# Editing a minibinder against an adenine DNA glycosylase

Our target is adenine DNA glycosylase from the Nitrospinae/Tectomicrobia group.

Target sequence: MSNKTENNPKSPRLAPPERRRFRRRILGWYAREKRELPWRGEKDPYRIWVSEAMLQQTRVETVRLRYPAFIARFPTLAAMADASLDAVLAEWQGLGYYGRARNLHRAAREVMNQGGGAMPETRDALLALPGVGPYMAGAIASIAFGERCAAVDGNVQRVMSRVLNLSLVIDSSPAQQAIRQETQALVPRARPGDFNQALMDLGARICLPKTPDCARCPVHDLCAGRSAGTQNELPVKTTKKPPAPYTLIQFRAERNGLVLLSQREKTGLFGGLWELPGFMVEGHLEKADRRRLKAQCAKLLGPGWRPGRELARITRTLTHRKILFVVHLAENSGKGTPPASQDGRLWASEEDFRALAVSTAQRAVWRAAKSALRSLEGK

Starting minibinder: MTEKELERELRRRFERISDELYEKHGLDTEGNEEAFDIYYDIESEGGNPDEELKEVREEHPEYFRRRR

Every structure and every change in binding that follows is a computed prediction, with no measurement behind it.

## Round 1: Val56Trp

We begin in the binder's third helix, where Val56 rests against the target's Arg24. The edit is Val56Trp, a small branched side chain exchanged for a large aromatic one.

This is predicted to weaken binding, so the starting design remains our baseline. The variant has no reliable placement on the target, which leaves us no new contacts to read. Perhaps tryptophan is too bulky for the space beside Arg24.

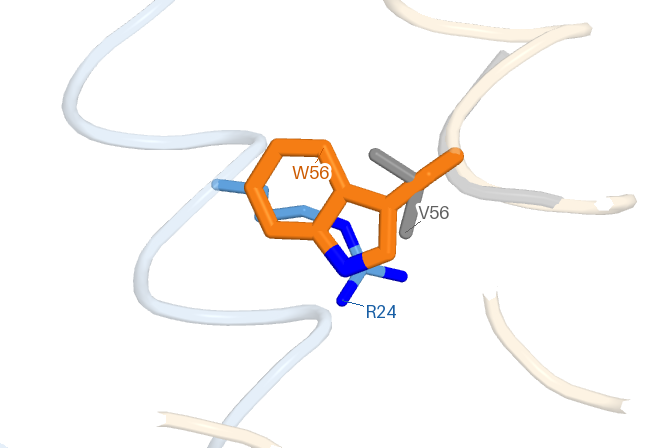
Val56Trp near target Arg24, overlaid on the baseline pose, with the old side chain gray, the new one orange and target residues blue. Each close-up shows one of several predicted models, with close polar atoms joined by dashes; the discussion ignores those that don't recur across predictions.

## Round 2: Glu55Tyr and Glu59Gln

Staying on that helix, we have Glu55Tyr together with Glu59Gln. The binder's Glu55 lies against target Arg21 and forms salt bridges with Arg21 and Arg24, while its Glu59 pairs with target Arg24 and Arg25.

The pair is computed to be strongly unfavorable and is dropped. Again the binding mode is uncertain. Both edits remove negative charge facing a cluster of arginines, a likely cause, though we cannot divide the blame.

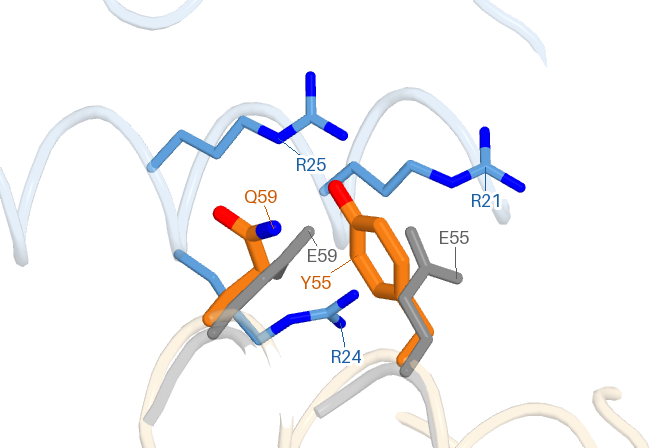
Glu55Tyr and Glu59Gln, overlaid on the baseline pose, with target Arg21, Arg24 and Arg25.

## Round 3: Glu45Gln

Now move to the binder's second helix. Glu45 leans on target Arg20 and makes salt bridges with Arg20 and Arg23. Glu45Gln keeps nearly the same shape and removes the charge.

Binding is predicted to weaken, and the baseline stands. No convincing pose emerges. Because the side chain hardly changes size, we can reasonably infer that the charge matters: an amide can hydrogen-bond to arginine, but cannot form a salt bridge.

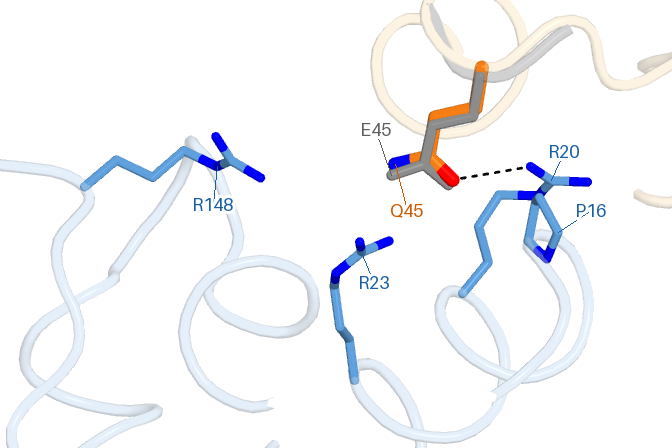
Glu45Gln with target Pro16, Arg20, Arg23 and Arg148.

## Round 4: His25Leu and His60Phe

Here the edits are His25Leu and His60Phe. The binder's His25, in the first helix, has no lasting contact with the target. Its His60, in the loop after the third helix, touches target Arg24.

Together they are predicted to strengthen binding, and both enter the baseline. Leu25 stays off the interface, while Phe60 lies against Arg24 and Arg25. Elsewhere, binder Glu52 gains a salt bridge to Arg24 as Glu59 loses its own, Glu62 pairs with target Arg32, and Glu3 settles against target Arg189.

An aromatic ring can sit well along arginine side chains, so Phe60 is a plausible contributor. But leucine might also steady the binder's helix, and neither edit is tested alone.

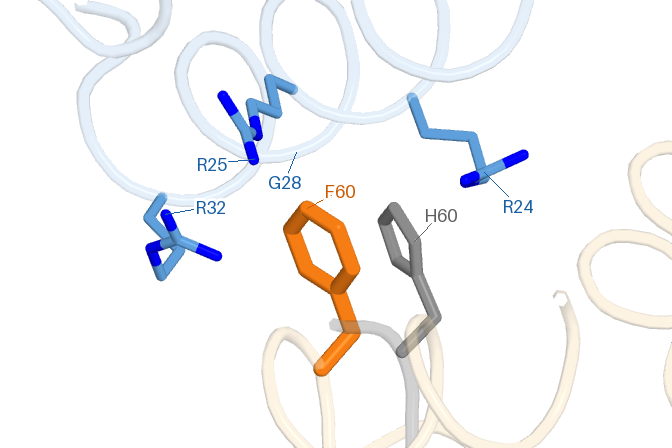
His60Phe with target Arg24, Arg25, Gly28 and Arg32.

## Round 5: Glu34Gly and Glu52Trp

Next come Glu34Gly in the second helix and Glu52Trp in the third. At this stage the binder's Glu34 has no regular partner on the target, whereas Glu52 bridges to target Arg20 and Arg24.

The calculation finds this highly unfavorable, and we keep the baseline. With no dependable pose, we can only suggest reasons. Tryptophan replaces a paired charge with bulk, and glycine tends to loosen a helix. Either or both could be responsible.

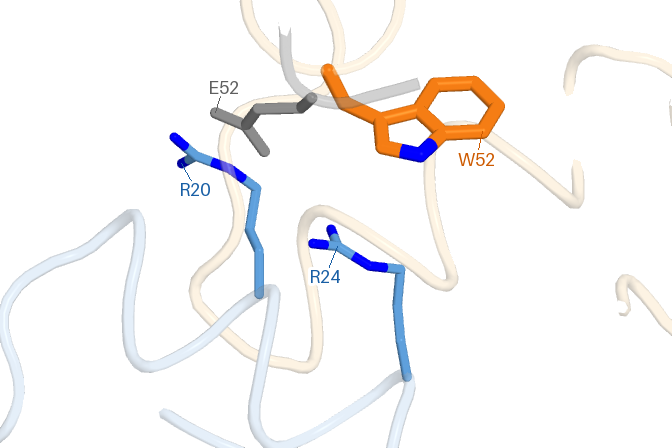
Glu52Trp, overlaid on the baseline pose, with target Arg20 and Arg24.

## Round 6: Glu55Lys

Glu55Lys reverses a charge in the third helix. In the current baseline, the binder's Glu55 touches target Arg21 and forms a salt bridge with it.

This single edit is predicted to weaken binding sharply, so it is discarded. The model cannot place the variant with confidence. Most likely, lysine both gives up the salt bridge and is repelled by the surrounding arginines.

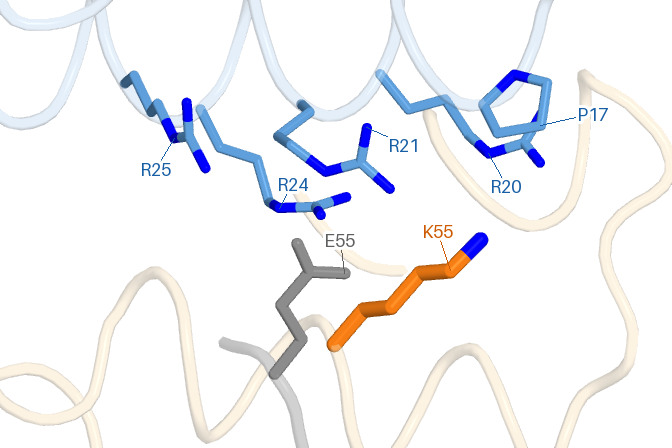
Glu55Lys, overlaid on the baseline pose, with target Pro17, Arg20, Arg21, Arg24 and Arg25.

## Round 7: Asp37Tyr

Let's turn to a loop on the target. From the second helix, the binder's Asp37 makes a salt bridge with Arg189 of that loop and touches Ala190. The edit is Asp37Tyr.

It is computed to be favorable, and Tyr37 joins the baseline. The ring lies against target Ala190 and Arg191. Binder Tyr40 now reaches Ala190 too, and Glu3 pairs with Arg189 while Glu7 lets go. Farther away, binder Glu59 regains target Arg24, though Glu55 no longer packs against Arg21, nor Phe60 against Arg25.

Notice that an acid was expendable here. The ring probably covers the loop better, while another acid attends to Arg189.

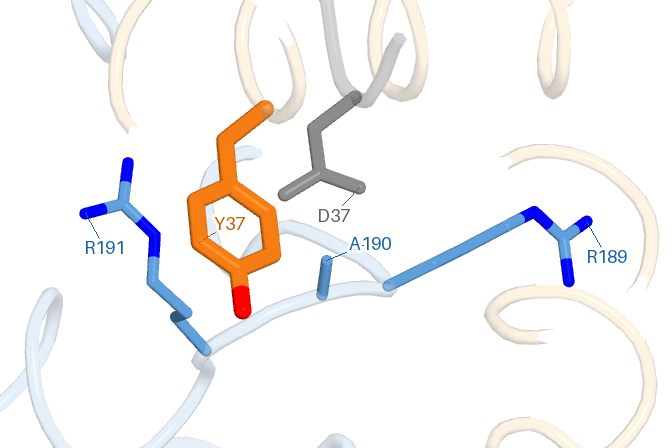
Asp37Tyr with target Arg189, Ala190 and Arg191.

## Round 8: Tyr40Met and Glu45Tyr

Tyr40Met and Glu45Tyr both fall in the second helix. The binder's Tyr40 rests on target Arg189 and Ala190. Its Glu45 lies against target Arg20 and now pairs with Arg20, Arg23 and Arg148.

The predicted result is much weaker binding, and neither edit is kept. The pose is again unresolved. Losing the charge at position 45 fits what we saw in round 3, but losing the ring at position 40 may add to the cost.

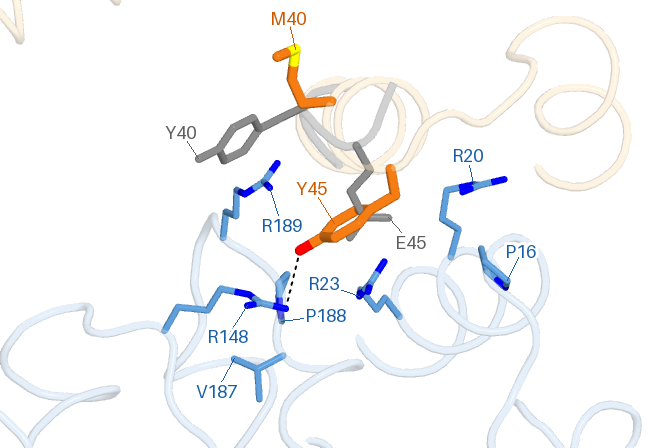
Tyr40Met and Glu45Tyr with target Arg20, Arg23, Arg148, Pro188 and Arg189 among the residues drawn.

## Round 9: Tyr37Glu

We return to binder position 37, where tyrosine covers target Ala190 and Arg191. Tyr37Glu puts an acid there, longer than the original aspartate.

This is computed to be unfavorable, so tyrosine stays. Glu37 touches Ala190 and forms a salt bridge with Arg189, as binder Glu7 does once more. However, the contact with Arg191 goes, binder Tyr40 leaves Ala190, Glu3 stops packing against Arg189, and Glu45 loses target Arg148.

Tyrosine has now outdone both acids, which suggests that covering this loop is worth more than a salt bridge from this position.

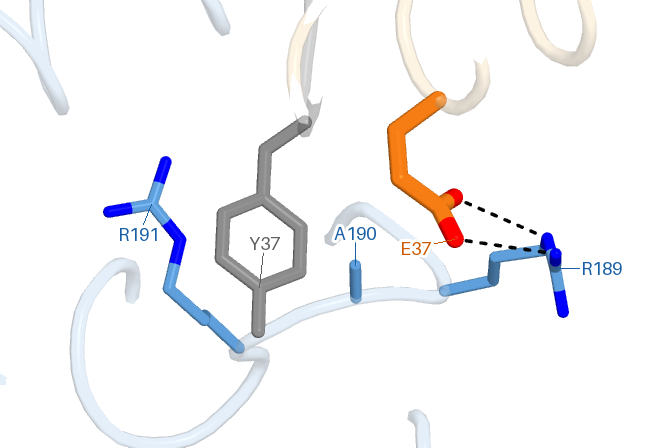
Tyr37Glu with target Arg189, Ala190 and Arg191.

## Round 10: Glu7Phe and Pro49Leu

The edits are Glu7Phe in the first helix and Pro49Leu at the start of the third. In the baseline, neither binder residue keeps a contact with the target.

The combination is predicted to strengthen binding and becomes the baseline. Neither new side chain engages the target steadily, yet binder Glu45 gains a salt bridge with target Arg189, and Glu59 packs against target Arg24. The effect may be indirect, through how the helices settle. The contacts do not tell us which edit matters, or why.

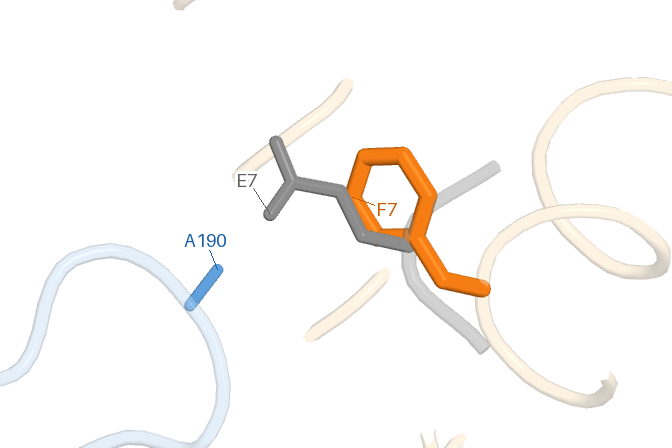
Glu7Phe with target Ala190.

## Round 11: Glu34Asp and Glu52Asp

Glu34Asp and Glu52Asp each shorten an acid by one carbon. The binder's Glu34 now pairs with target Arg191, and its Glu52 with target Arg20 and Arg24.

Binding is predicted to weaken substantially, leaving the baseline unchanged. Asp34 keeps Arg191, but Asp52 holds only Arg20. Binder Ile42 also loses Arg20, and Glu45 loses Arg148 and Arg189, although Glu3 picks up Arg148. The charge is the same, so reach is a likely issue, as is aspartate's poorer fit in helices. Neither edit is isolated.

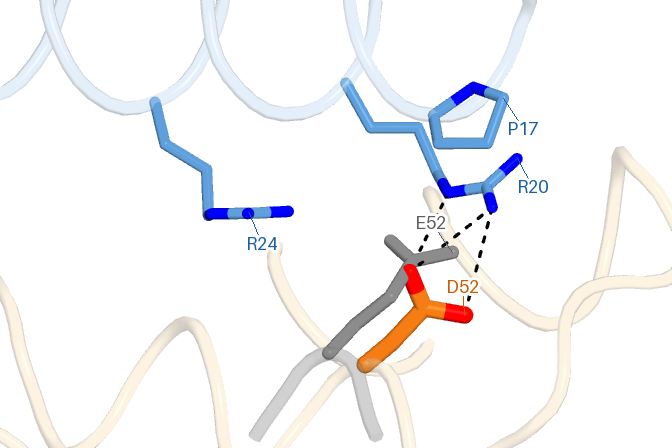
Glu52Asp with target Pro17, Arg20 and Arg24.

## Round 12: Glu34Asp and Glu55Tyr

This time Glu34Asp comes with Glu55Tyr. The binder's Glu34 pairs with target Arg191, and Glu55 with target Arg21 and Arg24.

These edits are computed to be unfavorable and are set aside. Asp34 again keeps its salt bridge, while Tyr55 merely rests on Arg21. Binder Ile42 loses target Arg20, and Glu59 no longer packs against Arg24. Lost charge at position 55 would fit rounds 2 and 6, though Asp34 may share the cost.

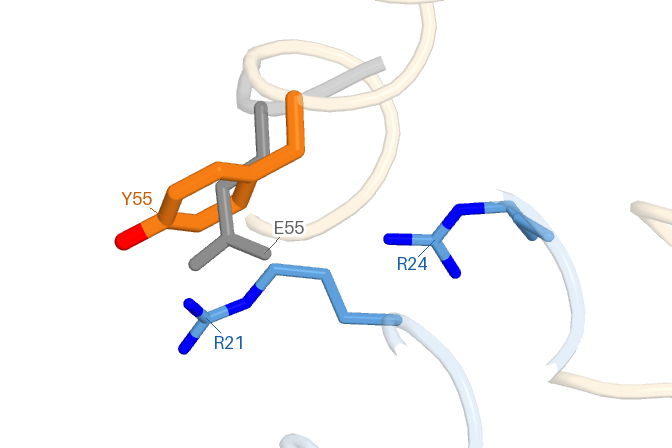
Glu55Tyr with target Arg21 and Arg24.

## Round 13: Ser44Gln and Glu45Asp

Ser44Gln and Glu45Asp are neighbors in the second helix. The binder's Ser44 sits against target Arg189 and hydrogen-bonds to it. Its Glu45 lies on target Arg20 and pairs with Arg20, Arg23, Arg148 and Arg189.

The prediction is a large loss of binding, so the baseline holds. Gln44 only grazes Arg23 and Arg189, Asp45 retains just the Arg20 salt bridge, and binder Glu59 loses target Arg24. Aspartate may be too short and glutamine too long, but we cannot separate their effects.

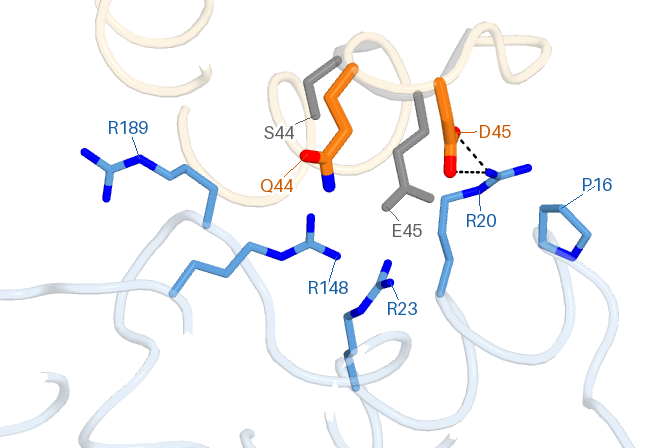
Ser44Gln and Glu45Asp with target Pro16, Arg20, Arg23, Arg148 and Arg189.

## What this target wants

The best design comes from round 10 and carries Glu7Phe, His25Leu, Asp37Tyr, Pro49Leu and His60Phe. Its interface is confidently modelled, and its predicted binding is far stronger than the start's.

Final sequence: MTEKELFRELRRRFERISDELYEKLGLDTEGNEEAFYIYYDIESEGGNLDEELKEVREEFPEYFRRRR

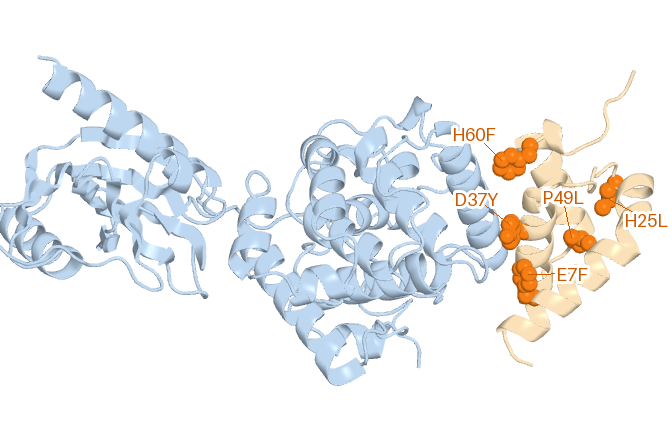
The final complex, with the target pale blue, the binder pale orange and side chains that differ from the start as orange spheres.

So what do the predictions favor? First, glutamates facing this arginine-rich surface. Binder Glu45 reaches target Arg20, Arg23, Arg148 and Arg189, while Glu52, Glu55 and Glu59 line the helix bearing target Arg20, Arg21, Arg24 and Arg25. Single edits support the charge at positions 45 and 55; the evidence at 52 and 59 comes from paired edits. Binder Glu3, Glu34 and Asp41 add salt bridges to Arg189, Arg191 and Arg23, respectively.

Second, they favor well-placed rings, most clearly binder Tyr37 over target Ala190 and Arg191. With less certainty, they support Tyr40 on that same loop, Phe60 against target Arg24 and Gly28, and a small Ser44 beside Arg189.

Finally, the predictions argue against neutralizing, reversing or shortening the central glutamates, putting an acid at binder position 37, or replacing the compact Val56 beside target Arg24 with something as bulky as tryptophan.